# Binder notes: the arsR-type HTH domain from unclassified Theionarchaea

One tyrosine stands out on this target, the only aromatic side chain at a site otherwise made of aliphatic residues, lysines, an arginine and a short polar loop. The target is an HTH arsR-type domain-containing protein from unclassified Theionarchaea; proteins of this family are typically DNA-binding transcription regulators. The binder is a 74-residue helical minibinder. Structures and outcomes on this page alike come from computation, not from the bench, and real binding may differ.

Target sequence: MKVENLPEPVKKRPTALLILMYLRKKKKGETITEIAEGINITEAAVSKSVELLNRHNLVEKTYGSGKKGRRTTVVKLKK

Starting binder sequence: MKLLSEEEVKKMSKKELKAYMKELVEYMKNNGFDDKIFQYIVRLLSIYYKKFGPDPDFIEELYDKLEKIYDRSQ

The tyrosine is Tyr22. Near it in the target's helices lie Leu17, Leu18, Met21, Arg24 and Lys25, with Val3 and Pro14 further along. The loop residues Asn40 and Ile41 form one edge, and Met1 and Lys2 another. The model does not settle on a placement for the starting binder, so the first parent has no contacts to read.

## Helix 3 and the loop that follows it

The first candidate carries Asp35Gln, in the binder's helix 3. Scoring Asp35Gln suggests poorer binding to the target. Neither version has a settled placement, so contacts cannot explain the drop. Glutamine does remove a negative charge, which may cost some attraction to a site rich in lysine and arginine. The parent stays as it was.

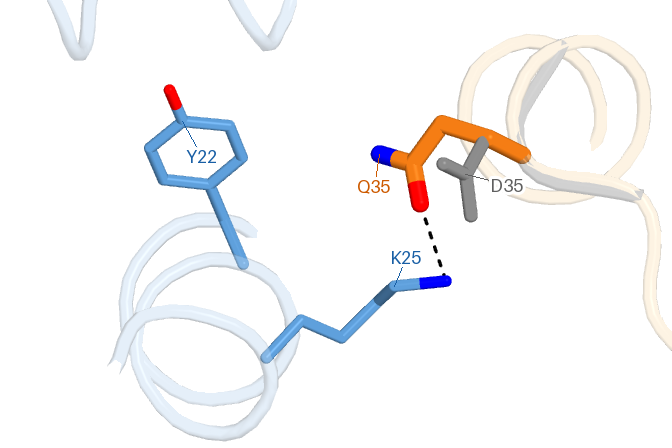
Close-up of Asp35Gln, old side chain gray and new one orange, with the target's Tyr22 and Lys25 in blue and the old binder laid onto the new pose. Dashes in these pictures mark polar contacts in a single prediction; a bond that most other predictions lack is treated as absent in the text.

The next candidate is Pro56Glu, in the loop between helices 3 and 4. There is reason to expect that Pro56Glu makes binding to the target neither stronger nor weaker. A rigid, uncharged residue gives way to a flexible, acidic one, but again no reliable contacts exist before or after, so the result goes unexplained. The parent is kept.

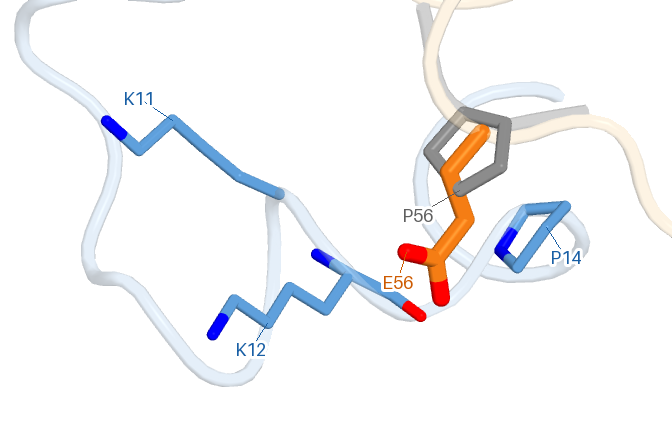
Close-up of Pro56Glu, with the target's Lys11, Lys12 and Pro14.

Two substitutions come together in the next candidate: Lys50Arg in helix 3 and Leu62Met in helix 4. If I had to sum up the pair in a word, it'd be better, and by a large predicted margin. The model now places the binder with confidence. Arg50 hydrogen-bonds to both the backbone and the side chain of the target's Asn40, and lies against Ile41. Arginine can form several hydrogen bonds at once, which plausibly suits this polar loop. Met62 has no lasting contact with the target, but the two changes are not tested apart, so the credit stays shared. This candidate becomes the parent.

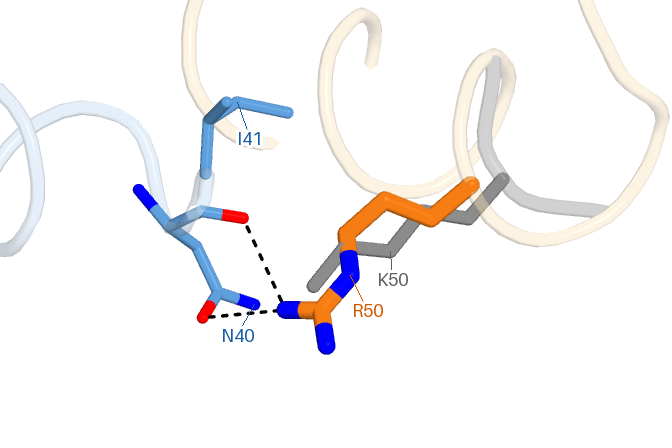
Close-up of Lys50Arg, with the target's Asn40 and Ile41.

## The two ends of helix 4 and the Asn40 loop

Asp71Pro changes a residue near the end of helix 4. If Asp71Pro were made, binding of this binder to the target would probably be severely compromised. In the parent, Asp71 forms a salt bridge with the target's Lys2; with proline, the confident placement is gone. Proline has no charge to offer Lys2 and fits poorly within a helix, which may account for the loss. The parent is unchanged.

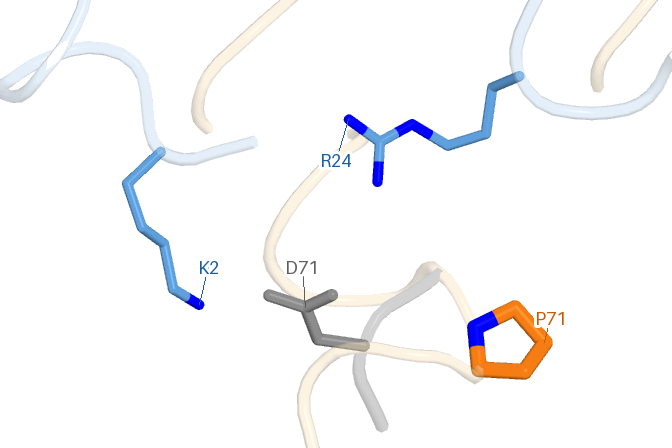
Close-up of Asp71Pro, with the target's Lys2 and Arg24 and the variant laid onto the parent's pose.

The loop position returns with Pro56Asp. Consequence of Pro56Asp: strengthened binding, as the model sees it. Pro56 rests on the target's Lys12, while Asp56 keeps no lasting contact, so the gain does not come from position 56 directly. Elsewhere, the binder's Phe38 now reaches Arg24, Val42 reaches Tyr22 and Glu60 reaches Leu17, while Tyr49 lets go of Ile41. The binder's Asp64 also no longer sits close to the target's Glu4, and easing that repulsion between like charges may help. This candidate is the new parent.

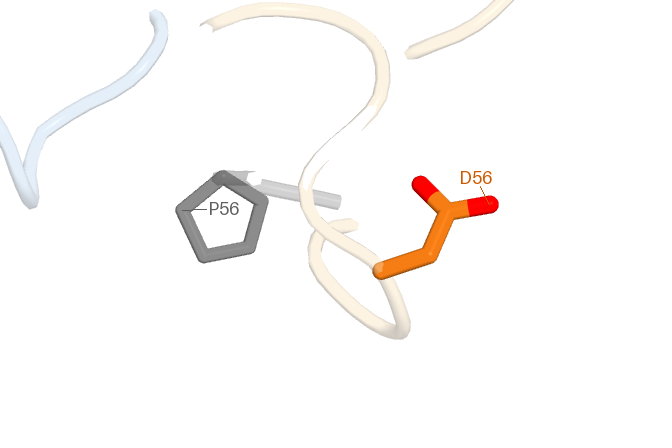
Close-up of Pro56Asp, with the old binder laid onto the new pose and no target residue close enough to be drawn.

The next candidate pairs Ser46Asn in helix 3 with Ile59Leu in helix 4. Scoring Ser46Asn with Ile59Leu suggests much poorer binding to the target. In the parent, Ser46 hydrogen-bonds to the backbone of Ile39 and Asn40, and Ile59 lies against Pro14 and Leu17; the candidate has no trusted placement. Asparagine is bulkier than serine and may crowd the spot, but the pair cannot be separated. The parent holds.

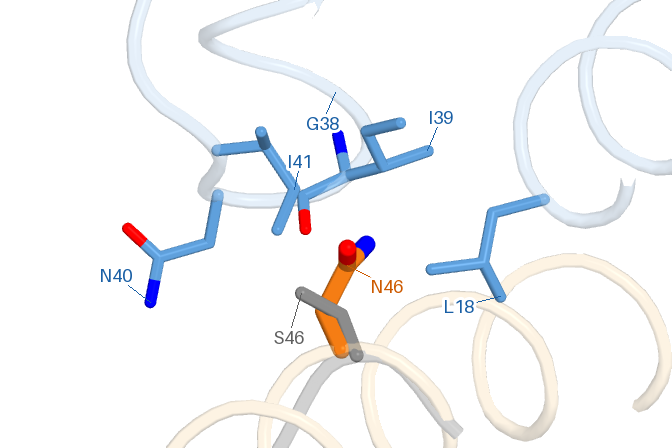
Close-up of Ser46Asn, with the target's Leu18, Gly38, Ile39, Asn40 and Ile41 and the variant laid onto the parent's pose.

Three helix 3 substitutions follow in a single candidate: Leu45Phe, Ser46Ala and Arg50Phe. There is reason to expect that this trio makes binding to the target much weaker. The parent's Leu45 touches Leu18 and Met21, Ser46 bonds to the backbone of Ile39 and Asn40, and Arg50 bonds to the backbone of Asn40. All of this goes when the placement is lost. Phenylalanine's side chain cannot replace arginine's hydrogen bond, a likely part of the problem, though the blame cannot be divided among the three. The parent remains.

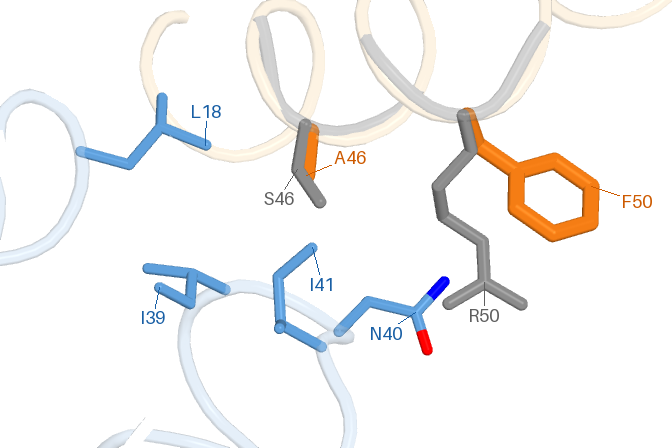
Close-up of Ser46Ala and Arg50Phe, with the target's Leu18, Ile39, Asn40 and Ile41 and the variant laid onto the parent's pose.

## The Tyr22 face and the Val3–Leu17 patch

Val42Leu alters a helix 3 residue facing Tyr22. If I had to sum up Val42Leu in a word, it'd be better, at least in prediction. Valine and leucine both touch the target's Met21 and Tyr22, so the partners at this position do not change. Leucine is larger and may cover more of that hydrophobic surface. Around it, Phe38 trades Arg24 for Met21 and Asp71 gains a salt bridge with Arg24, while Leu45 loses Met21 and Ile59 loses Leu17. This candidate becomes the parent.

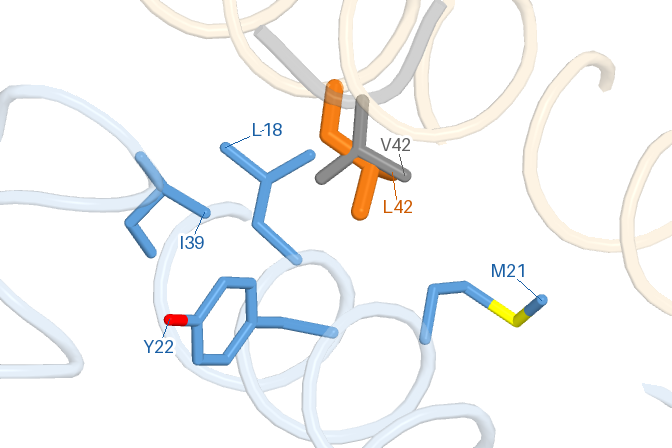
Close-up of Val42Leu, with the target's Leu18, Met21, Tyr22 and Ile39.

Glu60Gln, in helix 4, is then tried alone. If Glu60Gln were made, binding of this binder to the target would probably be badly compromised. Glu60 lies against Val3 and Leu17 in the parent, and the glutamine version has no dependable placement. The contacts offer no clear reason, since glutamine is almost the same size and differs mainly in lacking the negative charge. The parent stays.

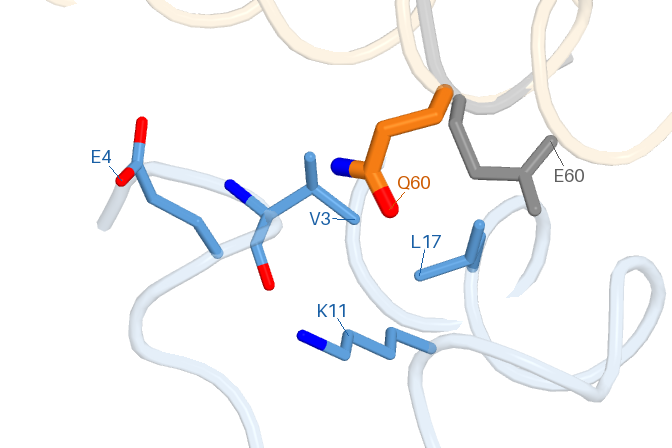
Close-up of Glu60Gln, with the target's Val3, Glu4, Lys11 and Leu17 and the variant laid onto the parent's pose.

The next candidate combines Ser46Gly, Glu60Gln and Glu67Met. Consequence of the three together: strengthened binding, by the model's estimate. Gly46 gives up serine's hydrogen bond to the backbone of Ile39 and has only slight contact with the loop. Gln60 still lies against Val3 and Leu17, and adds a hydrogen bond to the backbone of Lys11. Glu67 had a salt bridge with Arg24, a hydrogen bond to the backbone of Met1 and contact with Met1 and Met21; Met67 keeps to Met21 and Arg24. Nearby, the binder's Glu6 and the backbone of Arg43 each gain a hydrogen bond to Asn40. A nonpolar side chain beside Met21 is a plausible benefit, but no single change can claim the result, and Glu60Gln evidently depends on its company. This candidate is the new parent.

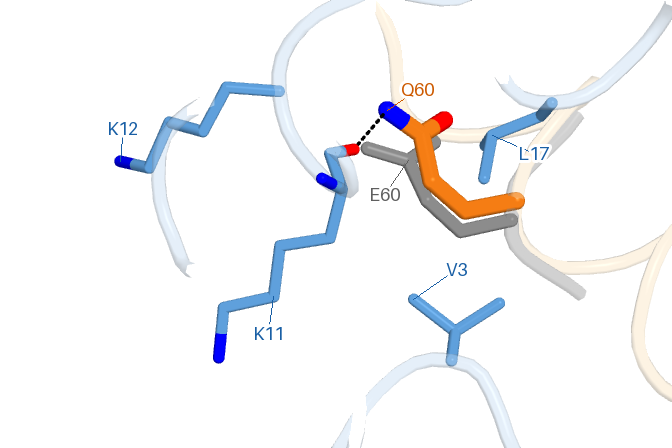
Close-up of Glu60Gln in the triple candidate, with the target's Val3, Lys11, Lys12 and Leu17.

## Helix 4 over Met1, Leu17 and Met21, and its helix 3 neighbor

Leu24Thr in helix 2 and Ile59Phe in helix 4 make up the next candidate. Scoring Leu24Thr with Ile59Phe suggests unchanged binding to the target. Position 24 has no lasting target contact either way. Ile59 touches Pro14 and Leu17, whereas Phe59 touches only Pro14, and Gln60 also drops Leu17. In return, Leu42 reaches Leu18 and Asp56 reaches Lys12. These gains and losses may simply offset each other. The parent is retained.

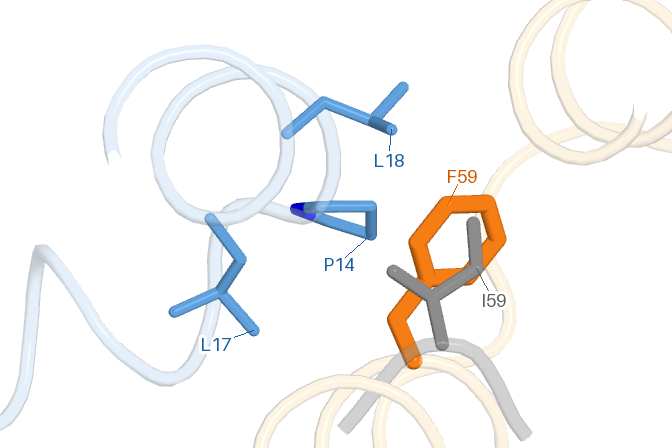
Close-up of Ile59Phe, with the target's Pro14, Leu17 and Leu18.

Phe33Tyr, in a loop, joins Tyr63Phe, in helix 4. There is reason to expect that this pair makes binding to the target neither stronger nor weaker. Phe33 lies against Lys25, and Tyr33 has much less contact with it. Tyr63 hydrogen-bonds to the backbone of Met1 and touches Val3, Leu6, Leu17 and Met21; Phe63 loses the bond but also covers Met1, Lys2 and Leu20. Extra nonpolar contact may make up for the missing hydroxyl. The parent does not change.

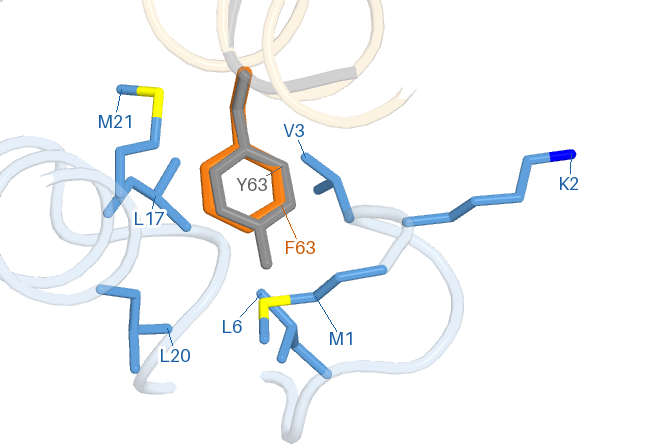
Close-up of Tyr63Phe, with the target's Met1, Lys2, Val3, Leu6, Leu17, Leu20 and Met21.

Tyr63Phe appears again, now with Lys51Leu and Asp71Glu. If I had to sum up this trio in a word, it'd be neutral, as far as the model can tell. Position 51 has no lasting target contact before or after. Phe63 makes the same broad contacts as in the previous candidate, and Glu71 keeps the salt bridge with Arg24 while adding a hydrogen bond to the backbone of Met1. Phe33 loses Lys25 and Phe38 loses Met21, which may cancel the gains. The parent stands.

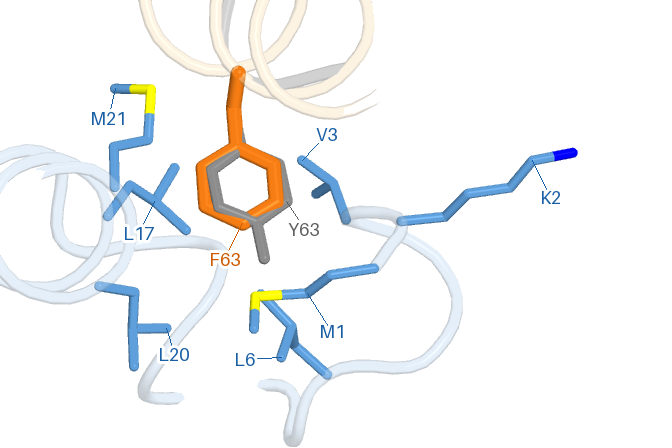
Close-up of Tyr63Phe in the triple candidate, with the target's Met1, Lys2, Val3, Leu6, Leu17, Leu20 and Met21.

Leu45Glu returns to helix 3. If Leu45Glu were made, binding of this binder to the target would probably be heavily compromised. Leu45 lies against the target's Leu18; Glu45 has no lasting contact, and the whole binder is placed differently. A charged side chain is a poor match for a leucine, the likeliest reason here. The parent is kept.

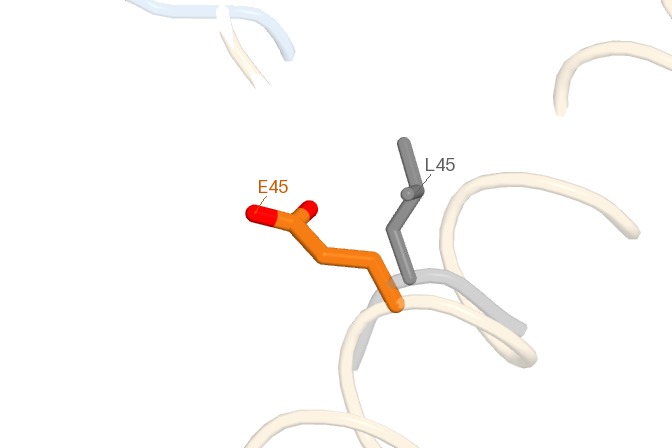
Close-up of Leu45Glu, with the old binder laid onto the new pose and no target residue close enough to be drawn.

Tyr63His tests another ring in helix 4. Consequence of Tyr63His: preserved binding, according to the prediction. His63 still touches Val3, Leu17 and Met21 but gives up Leu6 and the hydrogen bond to the backbone of Met1. Asp71 also loses its salt bridge with Arg24. The retained contact between the ring and the hydrophobic patch may be enough. The parent is unaltered.

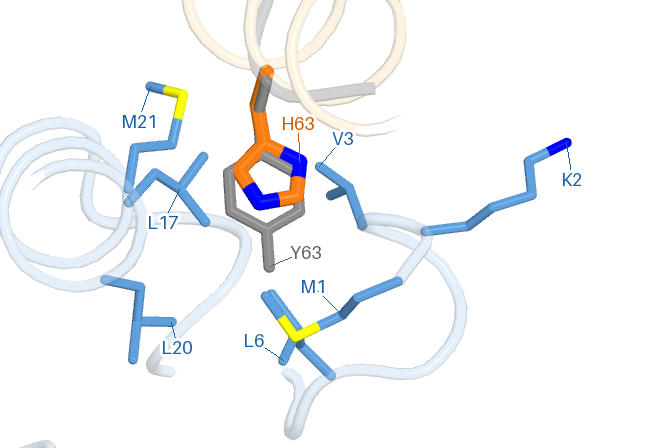
Close-up of Tyr63His, with the target's Met1, Lys2, Val3, Leu6, Leu17, Leu20 and Met21.

Asp64Asn removes a charge from helix 4. Scoring Asp64Asn suggests unchanged binding to the target. Both side chains hydrogen-bond to the backbone of Val3 and lie against that residue. Asparagine is close in size and still polar, so the negative charge seems dispensable here. The parent carries on.

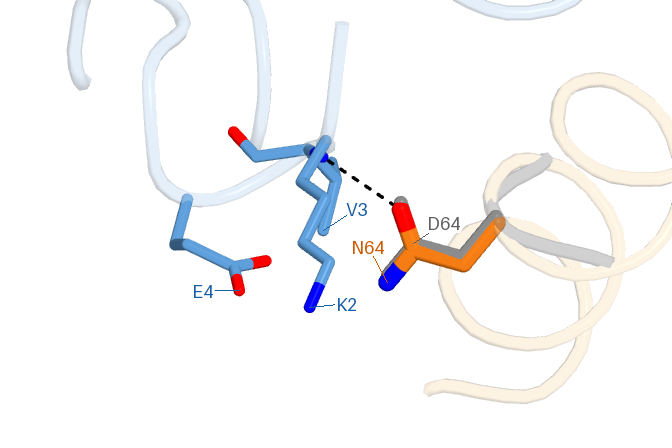
Close-up of Asp64Asn, with the target's Lys2, Val3 and Glu4.

Asp71Glu is also tried on its own. There is reason to expect that Asp71Glu makes binding to the target neither stronger nor weaker. Asp71 forms a salt bridge with Arg24, while Glu71 instead hydrogen-bonds to the backbone of Met1. Gln39 loses its contact with Tyr22 and its hydrogen bond to the backbone of Gly38. Either acidic residue can find a partner here, which may be why little changes. The parent remains in place.

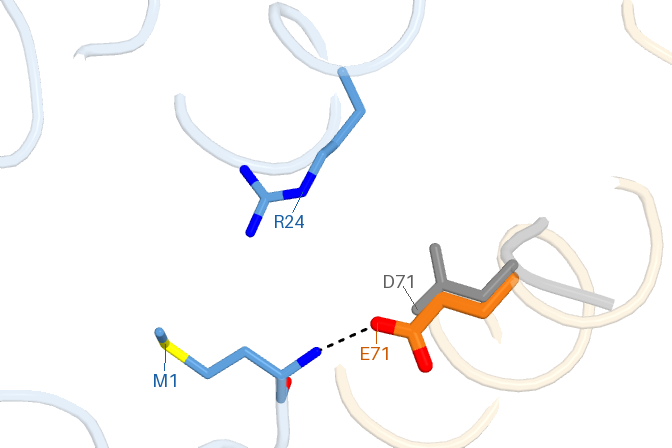
Close-up of Asp71Glu, with the target's Met1 and Arg24.

## What this target wants from a binder

The best design overall is the candidate that added Ser46Gly, Glu60Gln and Glu67Met to Lys50Arg, Leu62Met, Pro56Asp and Val42Leu. It is predicted to be far better than the starting binder.

Final binder sequence: MKLLSEEEVKKMSKKELKAYMKELVEYMKNNGFDDKIFQYILRLLGIYYRKFGPDDDFIQEMYDKLMKIYDRSQ

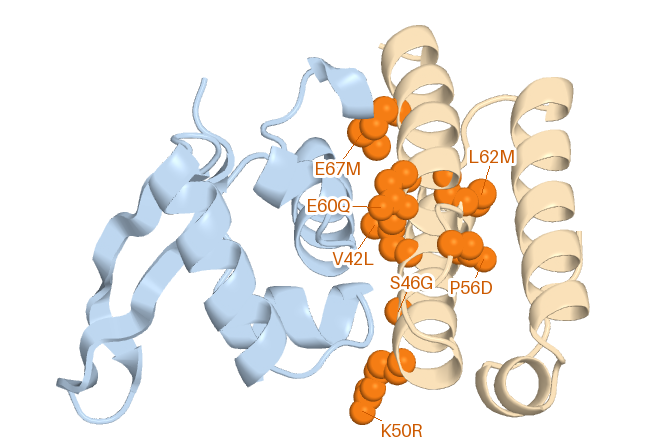
The whole final complex, target pale blue and binder pale orange, with the side chains that differ from the start shown as orange spheres.

The predictions favor a nonpolar core. Leucine at 42 suits Met21 and Tyr22 better than valine does, and leucine at 45 belongs against Leu18, where glutamate is predicted to be very costly. Position 63 wants a ring over Val3, Leu17 and Met21: tyrosine and histidine come out level, and phenylalanine does too in mixed candidates. At 59, isoleucine covers Pro14 and Leu17, and phenylalanine appears tolerated.

Around that core, polar groups should meet the target's loop and its basic residues. Arginine at 50 looks well suited to Asn40 and Ile41, though it was never tested alone. An acid at 71 can serve Arg24 or the backbone of Met1, while proline there is best avoided. Aspartate at 35 pairs with Lys25 in the final model, in keeping with the early loss on changing it to glutamine. At 64, aspartate and asparagine serve equally well.

Other lessons are less certain. Position 46, close to the loop, accepts glycine in the best design, while asparagine and alanine appear only in failed combinations. Glutamine at 60 fails alone yet works beside Gly46 and Met67, so it is best judged in context. Aspartate at 56 is favored over proline for reasons the contacts do not show.